Substitutions in a minibinder against a Haloarchaeobius Tat signal protein

A tryptophan stands out on the target's surface, beside a small hydrophobic patch bordered by acidic residues. The target is a Haloarchaeobius protein annotated as a Tat (twin-arginine translocation) pathway signal sequence, and its partner is a 91-residue minibinder. All structures here are computed models, and all binding outcomes are predicted from them, not measured.

Target sequence: MPQDSSTTRRSVLAGGAAALAGLAGCLGGNQVQKSEPNQDGEGTLGELRWILEETHGMSVTSMTYSDEVVTLEYESQASDRAESRDEIGQVISSYGLIIDSGGPSTRLEAAIADRFESQAEEYHVEATWVDQWRSGEMSDALVAQRVFNTRRFPESATE

Starting binder: SIENDIEYIEKSLKLIEIVKRALRRQGGRVNIFQLFTGGLKSISKSLASNVFKFIIKYRKAPPSEKYKVTEKFEKKLKKILKKNKKKLKKQ

Predicted structure:
Amino acid sequence: MPQDSSTTRRSVLAGGAAALAGLAGCLGGNQVQKSEPNQDGEGTLGELRWILEETHGMSVTSMTYSDEVVTLEYESQASDRAESRDEIGQVISSYGLIIDSGGPSTRLEAAIADRFESQAEEYHVEATWVDQWRSGEMSDALVAQRVFNTRRFPESATE
Amino acid sequence: SIENDIEYIEKSLKLIEIVKRALRRQGGRVNIFQLFTGGLKSISKSLASNVFKFIIKYRKAPPSEKYKVTEKFEKKLKKILKKNKKKLKKQ
Repeated sequence: MPQDSSTTRRSVLAGGAAALAGLAGCLGGNQVQKSEPNQDGEGTLGELRWILEETHGMSVTSMTYSDEVVTLEYESQASDRAESRDEIGQVISSYGLIIDSGGPSTRLEAAIADRFESQAEEYHVEATWVDQWRSGEMSDALVAQRVFNTRRFPESATE
Repeated sequence: SIENDIEYIEKSLKLIEIVKRALRRQGGRVNIFQLFTGGLKSISKSLASNVFKFIIKYRKAPPSEKYKVTEKFEKKLKKILKKNKKKLKKQ
């Protein structure tokens, strides 16, 4: 099915509502599979998924890697802003660990599902912020602040 | 419970493999607090105390010593795991 990789944007335009069910199935086929740490080689995105799901108990509904971007979607368990920030902190710490163990040092984009009304919908982590953190140029607090500043909120959250 | 402590330790030992790999490659700049504090409410106070002692020692250690601090914690967890598995078998 070679037409999938280069025509995705045109398929979306041409597909309309009738094609959505088929595309949803295809989107699920590129998932990063969870893998247990086995002490060999370099850190992997499968190990990132393992940490998020097994260590932090997060409900990861999608993790894909394409064009040097890790795209993560998870169902939030947060009921307030502090708990949401804790979830984001867990993603930051887990991703930084994988990068430090030789995994991809790339951008991560996160989407949050099952949100409370005013919760952030999206955020991202720049690989350069993780690098600056690792080098000592940036503190834990500043990394988290930078990531928090990338949060996008629903329009209703202005209340 | 003994079962909750065993589960926490087994997952932590696997996580330590990644931490040790990271320390060998890049030095430890990742904040391990968030990595090890999940699930502390469900484990014994004694085990939780050991986890917090590790976190403090790790944070205070210079980068060149963080691997050794982590190895010491790993060894302690393995001893606790062995002891807990023996207790579980005798029940």

The binder lays its first helix across the target's W50, I51 and L97, and the following loop reaches toward the target's D140. Each variant is made from the template, the best design so far. Substitutions are always in the binder, and the residues they contact belong to the target.

1. The first variant combines E17Q and Q34T. In the first helix, E17 rests against Q39, while the loop residue Q34 only grazes the surface around S93. The pair reads as a non-event for predicted binding, and the template stays. Q17 touches N38 and hydrogen-bonds to Q39, and T34 hydrogen-bonds to S93, but the binder's R29 leaves R134. New hydrogen bonds may earn little when they replace bonds to water.

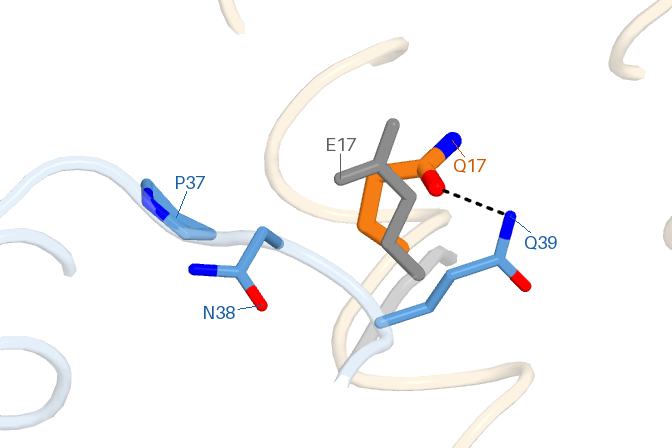
E17Q is shown near P37, N38 and Q39, with the old side chain gray, the new one orange and target residues blue. Each close-up shows one of several predicted models, with close polar atoms joined by dashes; a bond that most other predictions lack is treated as absent in the text.

2. Next come R21M and N31R. The helical R21 forms a salt bridge with E47, bonds to the D40 backbone and touches E42 and S101; N31, in the loop, hydrogen-bonds to D140. Owing to these substitutions, the complex is predicted to weaken, and both are dropped. The binder shifts, with M21 lying along P37 to Q39 and R31 engaging D100, W133 and D140, while its K14 loses a salt bridge to E36. Methionine cannot replace arginine's polar bonds, which may outweigh the loop's gains.

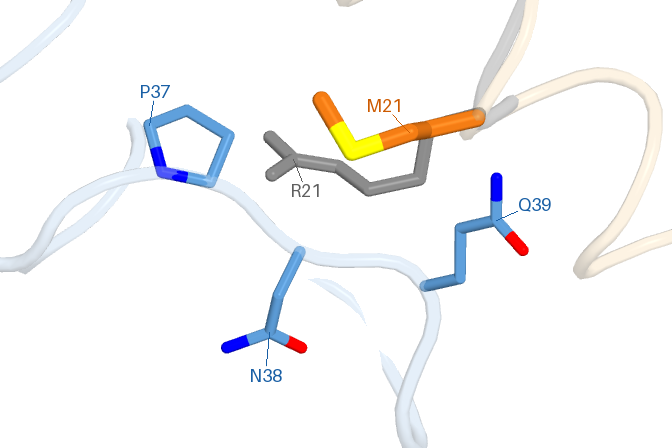
R21M is shown near the target's P37, N38 and Q39, with the old binder laid onto the new pose.

3. E17Y and N31H alter the residues that meet Q39 and D140, respectively. With both made, binding is expected to improve, and this variant becomes the template. Y17 spreads over P37, N38 and Q39, while H31 keeps the hydrogen bond to D140 and also leans against it. Broader ring contacts and one less negative charge near an acidic target plausibly help, though the two contributions cannot be separated.

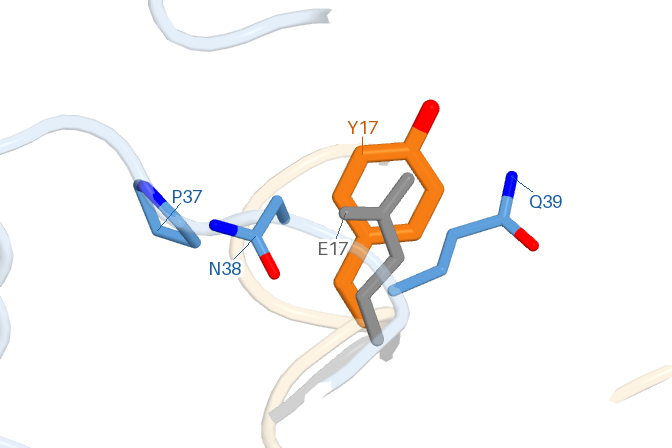
E17Y is shown beside the target's P37, N38 and Q39.

4. K14P and I18V both lie in the first helix. K14 pairs with E36 and touches P37 and W50, while I18 sits among P37, E47, I51, L97 and I98. If both are made, the binder is predicted to bind better, so they join the template. P14 fits against E36, P37 and W50 without a salt bridge, and V18 touches just P37 and L97. Proline usually strains a helix, but compact side chains may let this one settle differently, as new hydrogen bonds from K11 to T55 and from Q26 to D100 suggest.

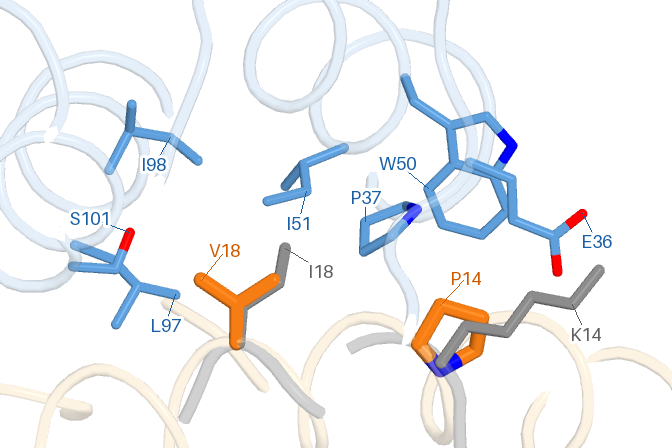
I18V and K14P are shown among the target's E36, P37, W50, I51 and L97.

5. Q34G removes a loop side chain that touches G89, and K78E reverses a charge in the third helix that brushes Q39. The prediction amounts to a large loss for binding, and the template stands. Neither new residue holds a steady contact. Such small contact changes do not explain the result, although glycine may loosen the loop.

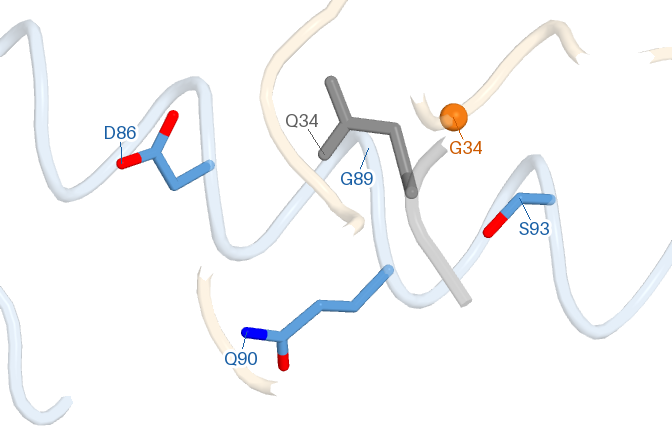
Q34G is shown near the target's D86, G89, Q90 and S93.

6. K11I accompanies R21H. K11 meets E54 and T55, while R21 now bridges to E47 and bonds to the backbone of N38, G41 and E42. Owing to this pair, the modelled complex weakens greatly, and the variant is set aside. It cannot be placed reliably on the target, so its contacts are unknown. Histidine probably lacks the reach and charge to replace R21, but K11I may also contribute.

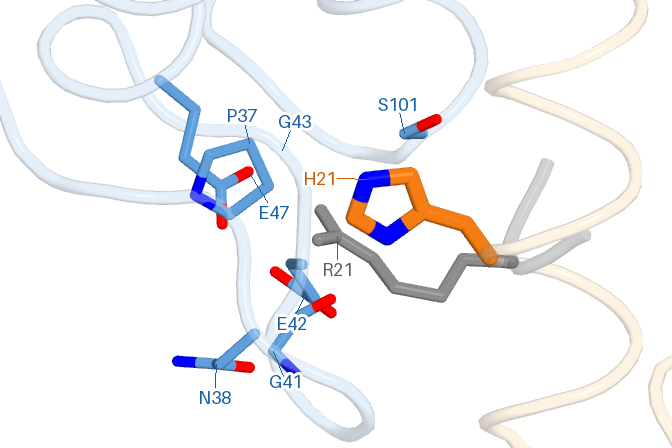
R21H is shown with the target's N38, G41, E42 and E47.

7. Y17E and R25N change the ring lying on N38 and Q39 and a helical arginine that pairs with E42 and touches S101 and G102. If they were adopted, predicted binding would be severely compromised, so the template is kept. E17 scarcely reaches Q39, and N25 has no lasting partner. Lost packing and a more negative helix facing an acidic loop are likely causes.

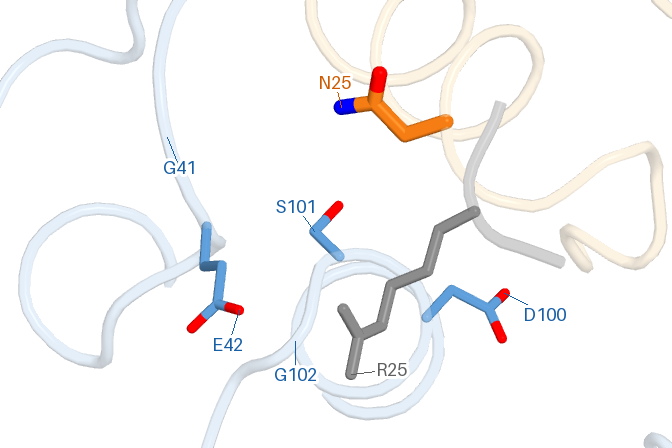
R25N is shown near the target's E42, S101 and G102.

8. V18F enlarges the residue over P37 and L97, while Q34L replaces the glutamine on G89. With these changes, the binder is expected to bind far worse, and neither is retained. F18 additionally reaches E47, W50 and I51, and L34 moves to I92, D140 and A144. However, the binder's K11 loses E54 and T55, and its P14 loses E36. Added bulk may pry that end of the helix away.

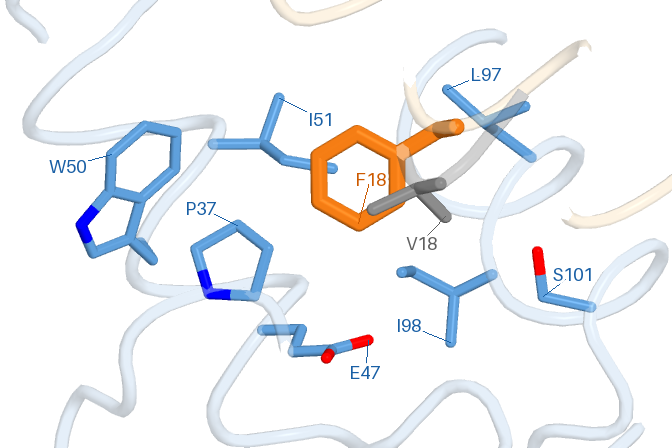
V18F is shown among the target's P37, E47, W50, I51 and L97.

9. R29D is paired with K78E. The loop residue R29 only skims D100, R134 and S135, as K78 does Q39. By the prediction, this is a non-event for binding, and the template is unchanged. D29 grazes D100, and E78 has no steady contact. Both positions seem peripheral, which points toward Q34G in variant 5 without isolating it.

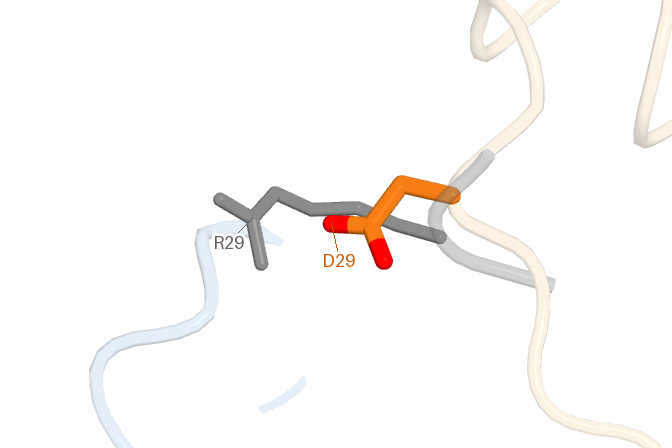
R29D is shown with the old binder laid onto the new pose and no target residue close enough to draw.

10. Y17E and V18I restore two starting residues, replacing the tyrosine on N38 and Q39 and the valine on P37 and L97. Owing to these reversions, the computed complex weakens sharply, and both are discarded. E17 holds no stable contact, and although I18 adds I51, the binder's K11 loses its bond to T55 and its P14 leaves E36. Both variants carrying Y17E fare badly, suggesting that tyrosine matters, though each has a second change.

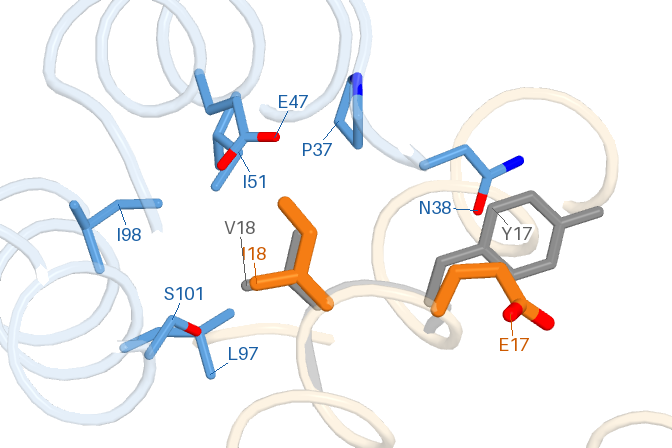
V18I and Y17E are shown near the target's P37, N38, I51 and L97.

11. R25H changes the partner of E42, and F33R changes a loop residue that hardly meets D140. If these were made, binding would be expected to suffer, so the template remains. H25 retains only S101, R33 finds no steady partner, and the binder's Q26 loses its hydrogen bond to D100. As with asparagine at position 25, the missing salt bridge is a likely cost.

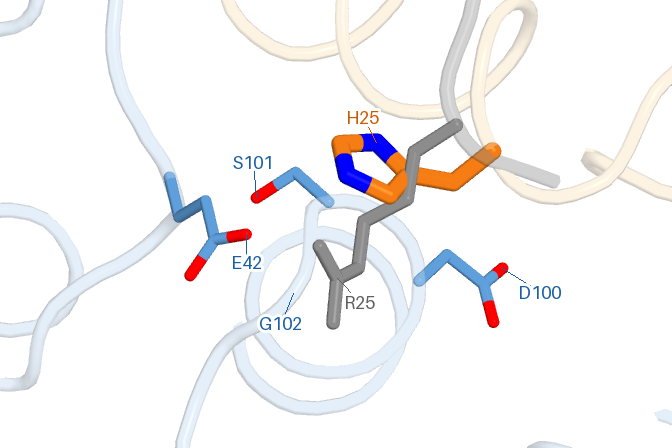
R25H is shown beside the target's E42, D100, S101 and G102.

12. H31N and Q34G both alter the loop, where H31 now engages W133 and D140 and Q34 touches G89. If both are made, the binder is predicted to bind about equally well, and the template stays. N31 hydrogen-bonds to D140, while G34 makes only glancing contacts. Histidine thus appears dispensable, and glycine is tolerated in this setting; the contacts do not explain the contrast with variant 5.

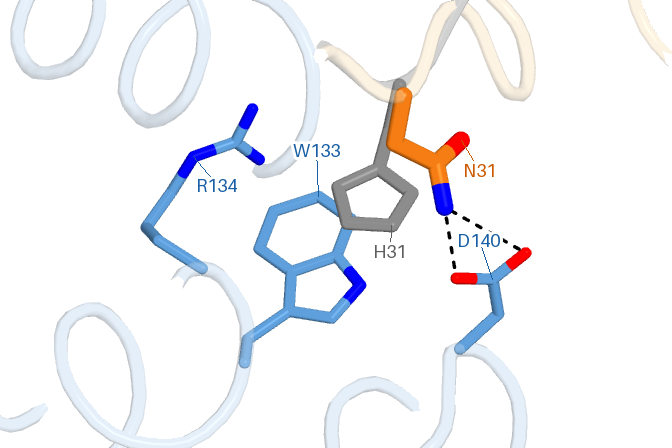
H31N is shown near the target's W133, R134 and D140.

13. R24I replaces a helical arginine that bonds to the Q39 backbone, and Q34G again removes the side chain on G89. Together they read as a large predicted loss for binding and are not kept. No dependable bound arrangement emerges. Isoleucine's side chain cannot donate arginine's hydrogen bond, which may matter, but the glycine could share responsibility.

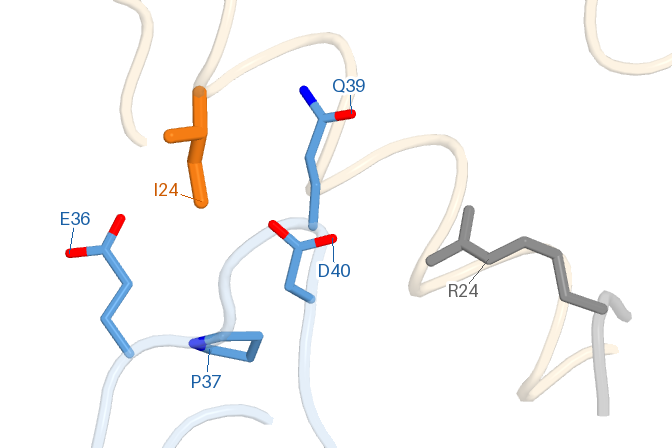
R24I is shown near the target's E36, P37, Q39 and D40, with the variant laid onto the earlier design's pose.

14. Q26N shortens a helical residue that touches D100 and bonds to its backbone, again alongside Q34G. Owing to the pair, the complex is expected to weaken, and the template holds. N26 keeps the hydrogen bond but loses the packing, and G34 merely brushes H56. Either the shorter reach or a looser loop could be responsible.

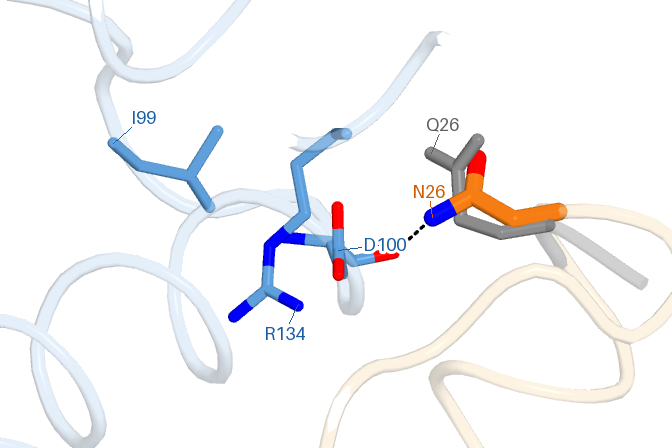
Q26N is shown beside the target's I99, D100 and R134.

15. P14R replaces the proline against E36, P37 and W50, while Q34E puts an acid next to G89. If both were made, predicted binding would be compromised, so neither is adopted. R14 keeps those neighbors, adding a salt bridge to E36 and a bond to the P37 backbone, and E34 touches G89 and S93. Yet the bonds from K11 to T55 and from Q26 to D100 disappear. The helix may sit less well, or the acidic surface may repel E34.

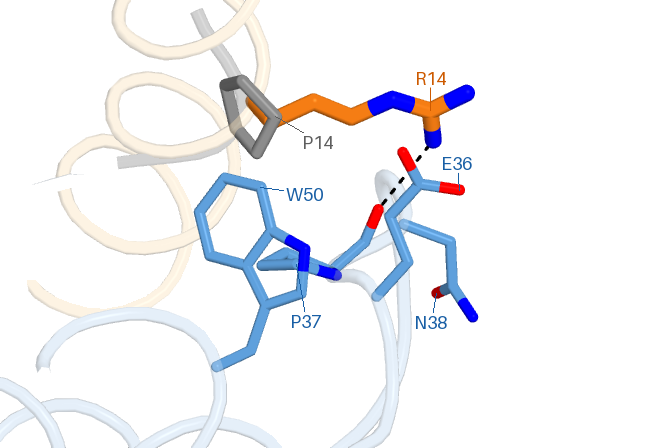
P14R is shown among the target's E36, P37, N38 and W50.

The best design is variant 4, which carries K14P, E17Y, I18V and N31H. Its interface is modelled with confidence, and it is predicted to bind far better than the starting binder.

Final binder: SIENDIEYIEKSLPLIYVVKRALRRQGGRVHIFQLFTGGLKSISKSLASNVFKFIIKYRKAPPSEKYKVTEKFEKKLKKILKKNKKKLKKQ

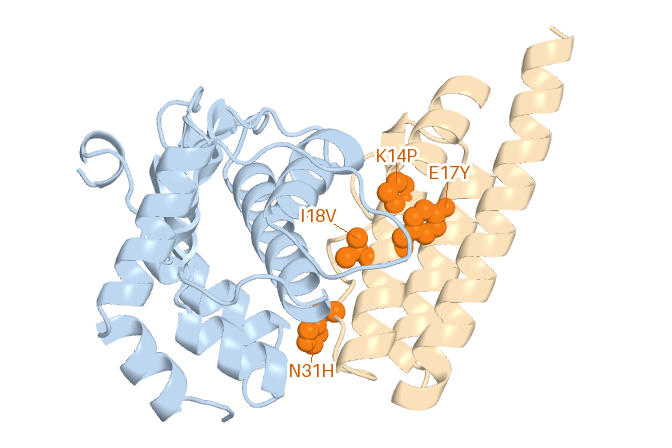
The final complex is shown with the target pale blue, the binder pale orange and side chains that differ from the start as orange spheres.

The predictions favor a first helix that is compact over the target's hydrophobic patch and positively charged beside its acidic loop. In the binder, this means proline at 14 and valine at 18, with L15 and V19 covering the target's I51 and L97, and tyrosine at 17 against the target's N38 and Q39. Arginines at 21, 24 and 25 reach the target's loop backbone, E47 and E42, while K11 and Q26 hold either end of the contact. Position 31 accepts histidine or asparagine facing the target's D140.

The predictions disfavor shorter or neutral replacements for those arginines, extra bulk at 18 and an acid at 17, and glycine at 34 is risky. Because the substitutions come in pairs, each preference is an inference. Added contacts alone are a poor guide, since they can come at the expense of others along the helix.